The target was the transcription elongation factor GreA/GreB C-terminal domain-containing protein from Candidatus Falkowbacteria; the sequence shown may be one domain of it. The binder was a minibinder of 88 residues.

Target sequence: MNLIEEKEKLIEQLSAILDSKEKEAKKNSKIAQNMANEAEGAMISRYDTFKEEGQYLAGGLKKRHEEIKSQIMVFNKIKNTSLKVNEKVELFSIVNVEFNDGTIEQYFICLVLSGEKVNGKTIISLNTPLGKLLLGKKEGDEFVLKIQNKVREGEIVEIK
Starting binder sequence: PSAAEIRMQLNFLYRRVFRRLKGLPELQRRIQRLHNQFNRGEISSLEFAERATAFIEEVLREAKGINYEQMRVLLEKARLIRDIIRAQ

The two are predicted to dock like this:
């Protein structure tokens, strides 16, 4: 399988992951809303927080669902972008990095599903700290990643 | 920094220098032999840092077909590591 075919497969897999996440989030949001509605219809004392907890949970799950729908909208705008072998870190680059401790990580650069792992690659969205740090860099460029007071030095070993 | 951290930084420096010499096998072999001496304990961290720094300086003066900007970044890193070791 050549590199363009590998990227096409990754994009197809990301689409399937987004669709699955949307279905699950929609289902969870609907279940939580139905439970909140049933609690509202019951006679409940003024000291019973069950209704308020149910409405808070339902609100959070609805927000989760809307976030996933937003990611799907973003992904639909970019998924048909012409694919190429990239020479810099940009949308749909595959990026191999080495950290100073010898750890090797492989990234697929996207705008959605940051942190998801697919085919041994970690999805890195360009709107995350790591994505912003890597954007536009080339093979051999250094970067310093600060996360939770930890510092990791790295180098871009390969971009495809 | 601990001795282990210094060793980690020197190994990382080596791997980066080695990659920048792709297509220049004579230069790759030179730094690899030096790094092997370091790994086997035949030379100290300080001696490796000093000789690696001098090697990178030579590469920048004389080699063709390398990314000079990236190699210059590695020179500054090598000098920093060397100076840290010297201060201990």

All structures were computed models, and every binding outcome was a prediction drawn from them, not a measurement.

## Trial 1: p.Arg15Glu

For p.Arg15Glu, the predicted call was binding down, by a wide margin relative to the template, here the starting design. Arg15 sat on helix 1 of the binder, where it packed against the target's Glu98, formed a salt bridge with it, and hydrogen-bonded through its side chain to the backbone of target Asn100. With Glu15, the model gave no placement reliable enough for new contacts to be read. The likely reason was charge: a negative side chain would repel Glu98 where a positive one had paired with it. The template was unchanged.

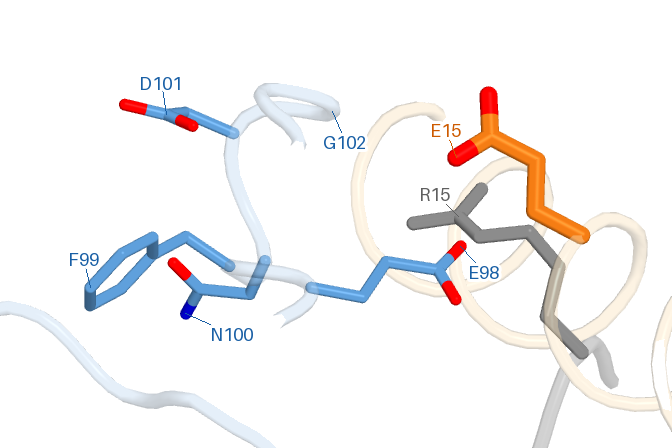
Close-up of p.Arg15Glu, with the old side chain in gray, the new one in orange and target residues Glu98, Phe99, Asn100, Asp101 and Gly102 in blue. In every panel, a dashed line is a polar contact in that particular model; a bond that most other predictions lack is treated as absent in the text.

## Trial 2: p.Arg15Trp

The substitution p.Arg15Trp was predicted to lower the affinity of this binder greatly. The same helix 1 position was involved, so the contacts at stake were again the salt bridge and packing with target Glu98 and the hydrogen bond to the backbone of Asn100. The model of the Trp15 variant was too uncertain to show what replaced them. Tryptophan is large and can pack, but it carries no charge, so it presumably could not make up for the lost pairing with Glu98. The substitution was not carried forward.

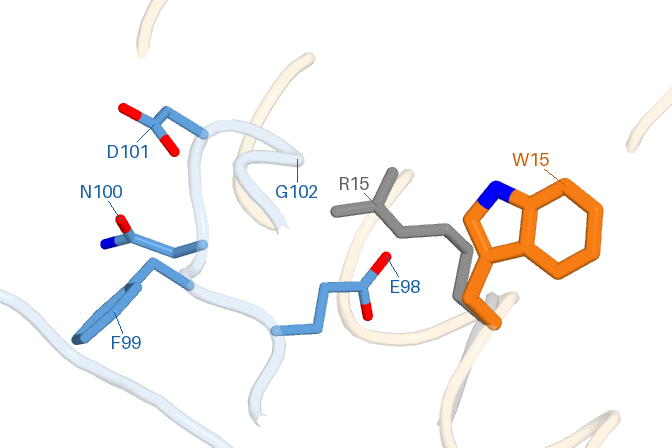
Close-up of p.Arg15Trp, with the variant laid onto the template's pose near target residues Glu98, Phe99, Asn100, Asp101 and Gly102.

## Trial 3: p.Gln70Asn

The p.Gln70Asn variant was predicted to bind the target worse than the template did. Gln70, on helix 4 of the binder, used its side chain to hydrogen-bond to the backbone of target Glu139 and also packed against Gly140. Asn70 kept no lasting contact with the target. Two neighboring contacts were lost as well: the packing of binder Arg20 on Gly140 and the salt bridge between binder Lys77 and target Glu153. Asparagine has the same amide group on a shorter side chain, so reach was the probable limitation. The template stayed as it was.

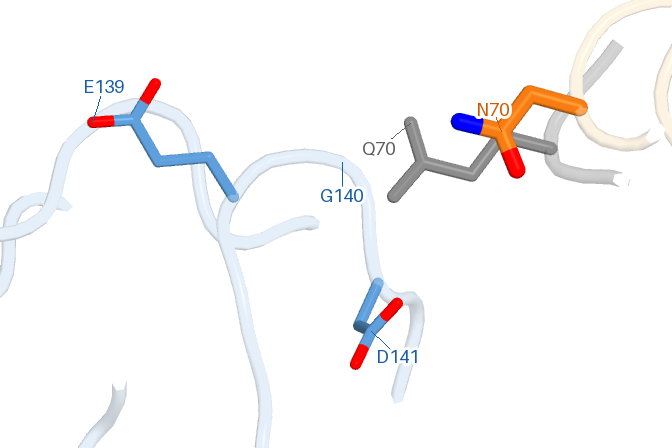
Close-up of p.Gln70Asn beside target residues Glu139, Gly140 and Asp141.

## Trial 4: p.Arg16Ala

The effect of p.Arg16Ala on target engagement was a large predicted reduction relative to the template. Arg16, on helix 1, formed a salt bridge with target Glu142 and packed on Glu155, both strand residues. The variant's predicted pose could not be trusted, so its contacts were left uninterpreted. Alanine has neither the charge nor the length to pair with Glu142, which probably accounted for much of the loss. Arg16 was retained.

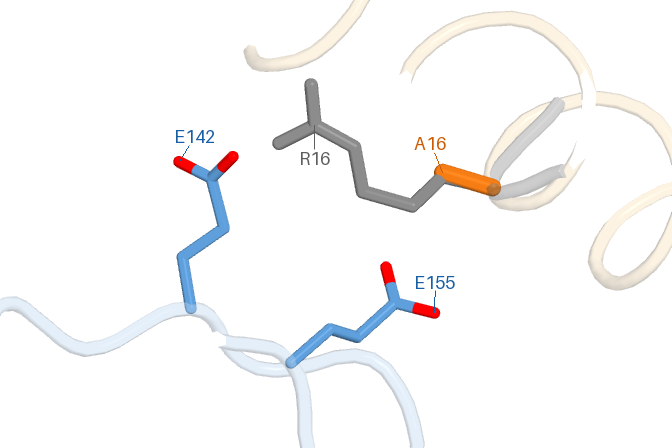
Close-up of p.Arg16Ala, with the variant laid onto the template's pose near target residues Glu142 and Glu155.

## Trial 5: p.Phe12Leu

Introducing p.Phe12Leu gave looser predicted binding than the template. Phe12 lay on helix 1 and packed across a run of target residues: Phe99, Asn100, Glu153, Gly154 and Glu155. For Leu12 the model was not confident enough to say which of these contacts survived. Leucine is also hydrophobic, but it is smaller and has no aromatic ring, so it would be expected to cover less of this surface. The substitution was set aside.

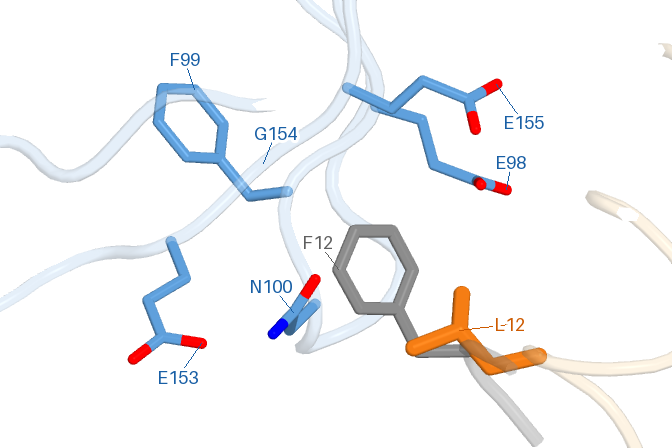
Close-up of p.Phe12Leu among target residues Glu98, Phe99, Asn100, Glu153, Gly154 and Glu155.

## Trial 6: p.Arg19His

For p.Arg19His, the call was again made on the computed model: binding was down sharply. Arg19, further along helix 1, formed salt bridges with target Glu98 and Glu155 and packed on Val157. The position of the variant on the target was left unresolved. Histidine is shorter than arginine and mostly uncharged near neutral pH, so it was probably a poor partner for two glutamates. Arg19 remained in the template.

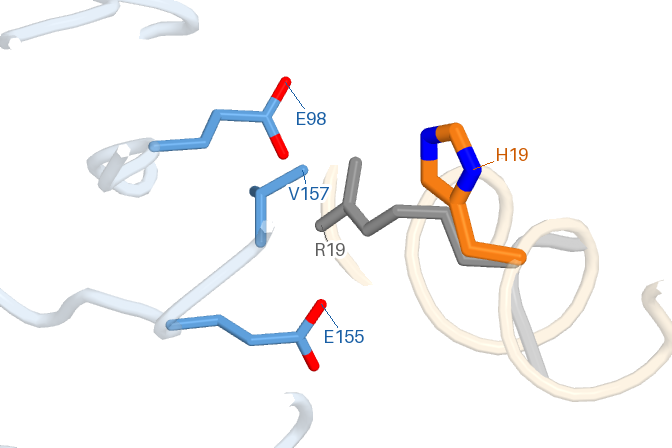
Close-up of p.Arg19His, with the variant laid onto the template's pose near target residues Glu98, Glu155 and Val157.

## Trial 7: p.Gln9Glu

The substitution p.Gln9Glu was predicted to raise the affinity of this binder. Gln9, on helix 1, had made only slight contact with target Asn100 and Glu153. Glu9 formed a hydrogen bond to Asn100, although it also placed a negative charge close to that of Glu153. The new hydrogen bond may have outweighed this repulsion. The substitution was carried forward, and the template now contained Glu9.

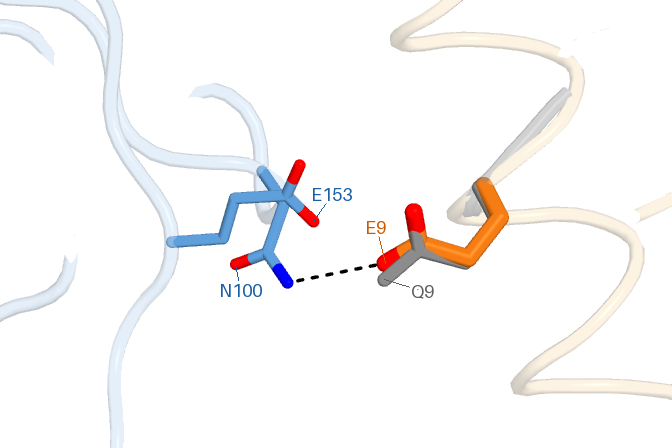
Close-up of p.Gln9Glu beside target residues Asn100 and Glu153.

## Trial 8: p.Phe12Ala, p.Arg15Val and p.Arg16Glu

The variant combining p.Phe12Ala, p.Arg15Val and p.Arg16Glu was predicted to bind the target far worse than the template. All three positions were on helix 1. Phe12 had packed on target Phe99, Asn100, Glu153, Gly154 and Glu155; Arg15 had paired with Glu98 and hydrogen-bonded to the backbone of Asn100; Arg16 had paired with Glu142 and packed on Glu155. No dependable pose was obtained for the triple variant. Removing one positive charge and reversing another opposite acidic residues was probably unfavorable, but the trial could not divide the loss among the three. None was kept.

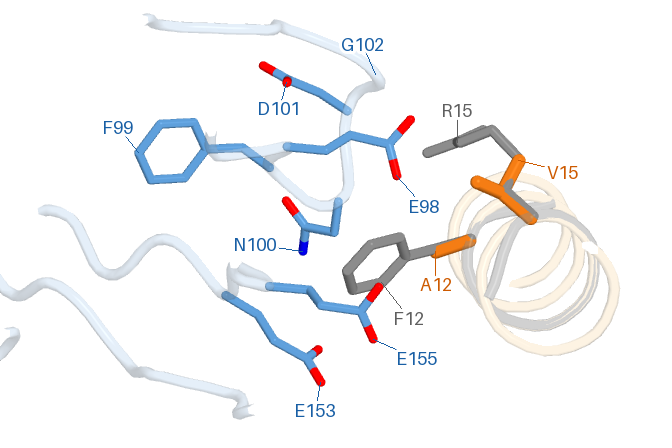
Close-up of p.Phe12Ala and p.Arg15Val from the triple variant, laid onto the template's pose near target residues Glu98, Phe99, Asn100, Asp101, Gly102, Glu153 and Glu155.

## Trial 9: p.Asn39Gln

The effect of p.Asn39Gln on target engagement was predicted to be negligible, with binding comparable to that of the template. Position 39 was on helix 2, and neither Asn39 nor Gln39 held any lasting contact with the target. Exchanging one polar amide for a slightly longer one away from the interface would be expected to change little. The template was left as it was, without this substitution.

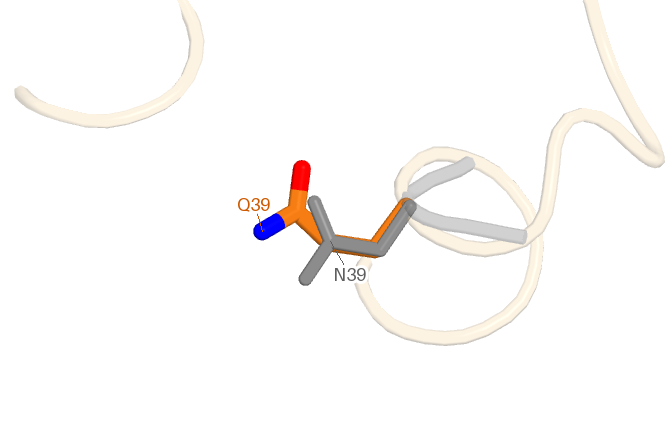
Close-up of p.Asn39Gln, with no target residue close enough to be drawn.

## Trial 10: p.Phe12Tyr

Introducing p.Phe12Tyr gave looser predicted binding. Tyr12 still packed on target Asn100 and Gly154, and its side chain gained hydrogen bonds to the backbone of Gly154 and Glu155. It no longer packed on Phe99, Glu153 or Glu155, however, and the salt bridge between binder Lys77 and target Glu153 was also lost. The added polar hydroxyl apparently did not repay the lost packing. Phe12 was retained.

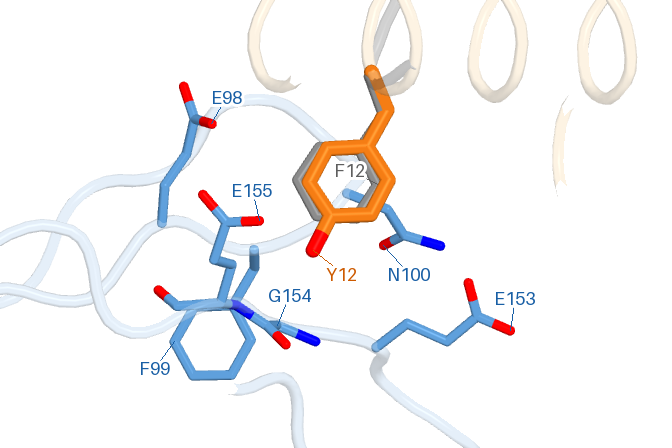
Close-up of p.Phe12Tyr among target residues Glu98, Phe99, Asn100, Glu153, Gly154 and Glu155.

## Trial 11: p.Glu9Gln, p.Phe12Ile and p.Arg19Gln

For p.Glu9Gln, p.Phe12Ile and p.Arg19Gln together, the predicted call was binding far down. In the template, Glu9 hydrogen-bonded to target Asn100, Phe12 packed across Phe99, Asn100 and Glu153 to Glu155, and Arg19 paired with Glu98 and Glu155 while packing on Val157. The contacts of the replacements could not be read from so uncertain a model. Loss of the positive charge at position 19 was a plausible contributor, but the separate effects were not resolved. All three substitutions were dropped.

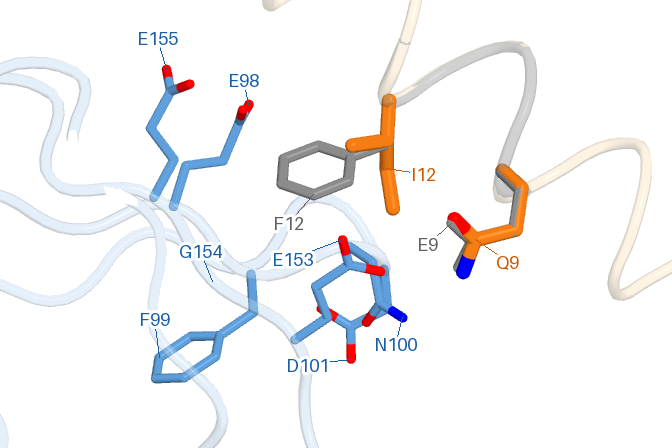
Close-up of p.Glu9Gln and p.Phe12Ile from the triple variant, laid onto the template's pose near target residues Glu98, Phe99, Asn100, Asp101, Glu153, Gly154 and Glu155.

## Trial 12: p.Phe18Lys

The substitution p.Phe18Lys was predicted to raise affinity. Position 18 was on helix 1, but neither Phe18 nor Lys18 held a lasting contact with the target, and the packing of binder Gln70 on target Gly140 was lost. The contacts therefore did not explain the gain. A general attraction between the added positive charge and this acidic part of the target was possible, but remained unproven. Lys18 was carried forward into the template.

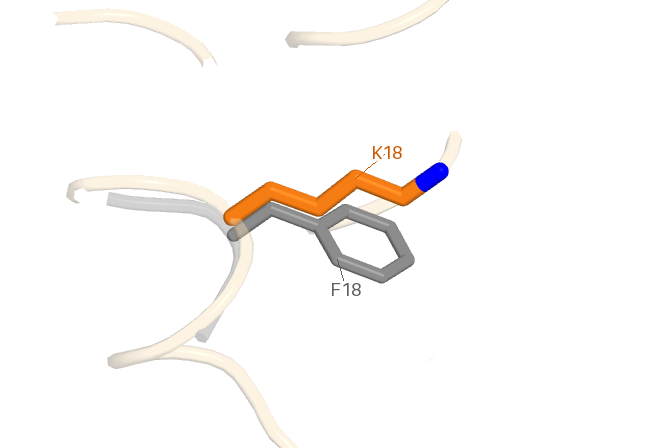
Close-up of p.Phe18Lys, with no target residue close enough to be drawn.

## Trial 13: p.Arg20Asn, p.Gln70Phe and p.Lys77Arg

The variant carrying p.Arg20Asn, p.Gln70Phe and p.Lys77Arg was predicted to bind the target far worse. In the template, the helix 1 residue Arg20 hydrogen-bonded to the backbone of target Gly140 and paired with Glu155. On helix 4, Gln70 hydrogen-bonded to the backbone of Glu139, and Lys77 formed salt bridges with Glu142 and Glu153. The model offered no firm pose for the variant. Asn20 lacked the charge to pair with Glu155, a likely but not isolated cause, and the share of each substitution stayed unknown. The template did not change.

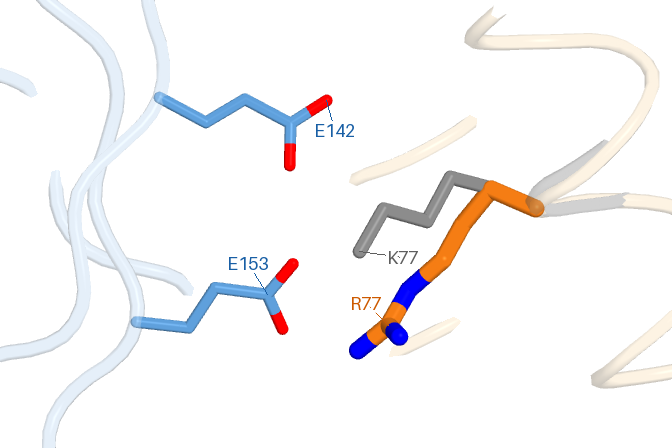
Close-up of p.Lys77Arg from the triple variant, laid onto the template's pose near target residues Glu142 and Glu153.

## Trial 14: p.Arg20Lys, p.Leu27Trp and p.Arg33Glu

The combined effect of p.Arg20Lys, p.Leu27Trp and p.Arg33Glu on target engagement was a predicted improvement relative to the template. Lys20 preserved the hydrogen bond to the backbone of target Gly140 and the salt bridge with Glu155, and also packed on Gly140. Positions 27 and 33, on helix 2, had no lasting target contact before or after. Elsewhere, binder Arg16 gained packing on Glu142, while Gln70 packed on Gly140 and hydrogen-bonded to Asp141. Lysine's positive charge plausibly explained why the pairing at position 20 survived, but the gain could not be assigned to any one substitution. All three were carried forward.

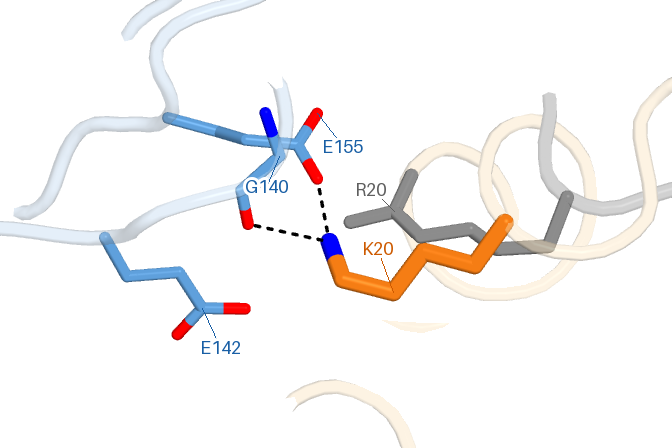
Close-up of p.Arg20Lys from the triple variant beside target residues Gly140, Glu142 and Glu155.

## Trial 15: p.Leu74Asp

Introducing p.Leu74Asp gave much looser predicted binding. Leu74, on helix 4, had only grazed target Glu142, so little direct contact was at stake. The variant's pose was too poorly defined for its contacts to be described. A new negative charge near Glu142 would be expected to cause repulsion, which may have contributed. Leu74 was kept.

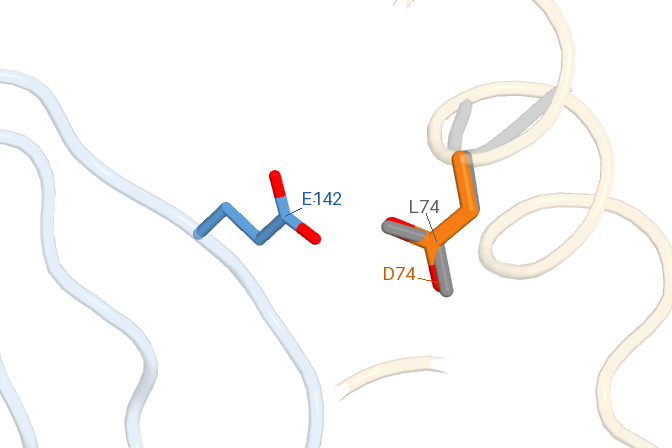
Close-up of p.Leu74Asp, with the variant laid onto the template's pose near target residue Glu142.

## Trial 16: p.Phe12Tyr

For p.Phe12Tyr, now tested in the updated template, the predicted call was binding down by a large margin. Tyr12 kept the packing on target Phe99, Asn100, Glu153 and Gly154, lost that on Glu155, and gained side-chain hydrogen bonds to the backbone of Gly154 and Glu155. So small a change in contacts did not account for so large a loss. A cost of placing a polar hydroxyl in this packed site was one possibility. Phe12 again remained.

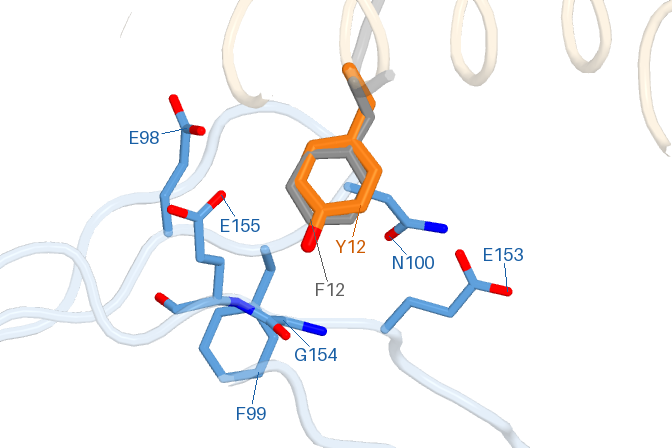
Close-up of p.Phe12Tyr in the updated template, among target residues Glu98, Phe99, Asn100, Glu153, Gly154 and Glu155.

## Trial 17: p.Arg19Ala

The substitution p.Arg19Ala was predicted to lower affinity greatly. Arg19 still bridged target Glu98 and Glu155 and packed on Val157 in the template. With Ala19, confidence in the modelled complex was too low to identify contacts. The small, uncharged side chain could not have formed either salt bridge, the probable source of the loss. The template kept Arg19.

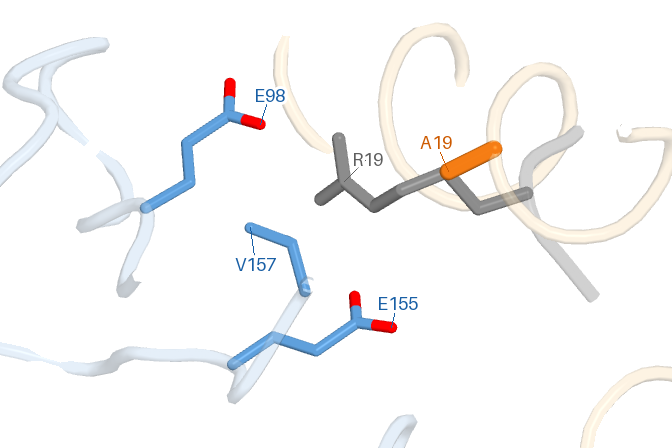
Close-up of p.Arg19Ala near target residues Glu98, Glu155 and Val157.

## Trial 18: p.Arg16Phe

The p.Arg16Phe variant was predicted to bind the target far worse than the template. Arg16 had packed on target Glu142 and Glu155 and formed a salt bridge with Glu142. In the variant the binder was placed differently, and Phe16 packed instead on target Ala39, Glu53 and Leu57. An uncharged aromatic side chain could not pair with Glu142, which may have helped to destabilize the original placement. The substitution was rejected.

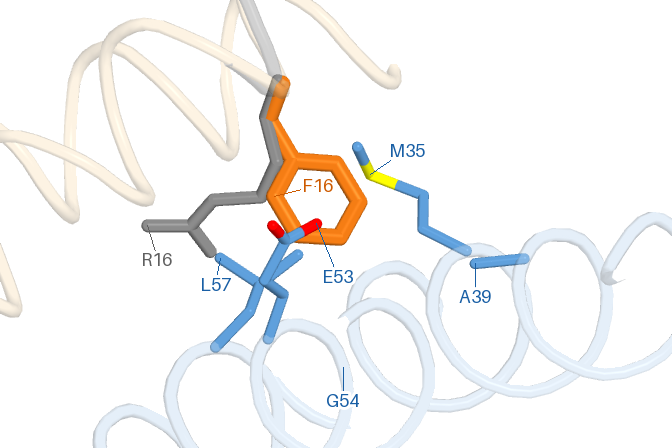
Close-up of p.Arg16Phe, with the old binder laid onto the new pose near target residues Met35, Ala39, Glu53, Gly54 and Leu57.

## Final design

The best design overall was the template from trial 14, which combined p.Gln9Glu, p.Phe18Lys, p.Arg20Lys, p.Leu27Trp and p.Arg33Glu. It was predicted to bind far better than the starting design, with a confidently modelled interface.

Final binder sequence: PSAAEIRMELNFLYRRVKRKLKGLPEWQRRIQELHNQFNRGEISSLEFAERATAFIEEVLREAKGINYEQMRVLLEKARLIRDIIRAQ

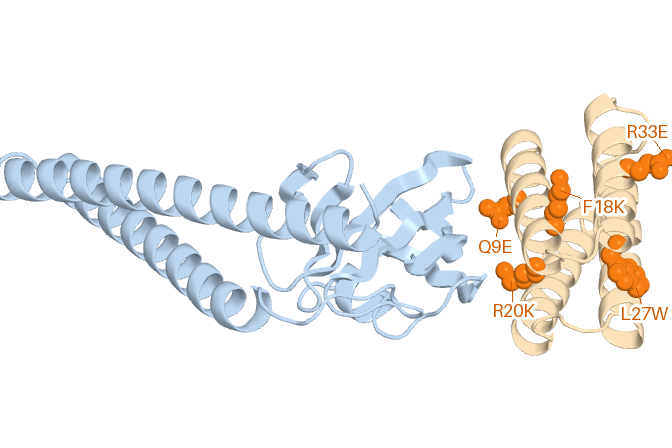
The whole final complex, with the target in pale blue, the binder in pale orange and the side chains that differ from the start as orange spheres.

## What this target wants from a binder

The predictions favored a helix presenting positive charge to an acidic, strand-rich surface. Arginine was preferred at positions 15, 16 and 19, where it paired with target Glu98, Glu142 and Glu155; every replacement tried there was predicted to be much worse, though some were tested only in combination. Position 20 accepted lysine within a favorable combination, which kept its pairing with Glu155. Lys77 paired with Glu142 and Glu153, but its replacement was never tested alone.

Between these charges, position 12 favored phenylalanine. Leucine and tyrosine were each predicted to be worse on their own, and alanine and isoleucine appeared only in losing combinations. Position 70 favored glutamine, long enough to reach the backbone of Glu139. Glutamate at position 9 was favored for its hydrogen bond to Asn100, despite the nearby Glu153. Met8 packed on Asn100 and Asp101 but was never varied.

The predictions advised against negative charge at positions 15 and 74, and against trading the arginines for neutral side chains, even large ones able to pack. Away from direct contact, lysine at position 18 was favored for reasons the contacts did not show, and the contributions of Trp27 and Glu33 remained unresolved.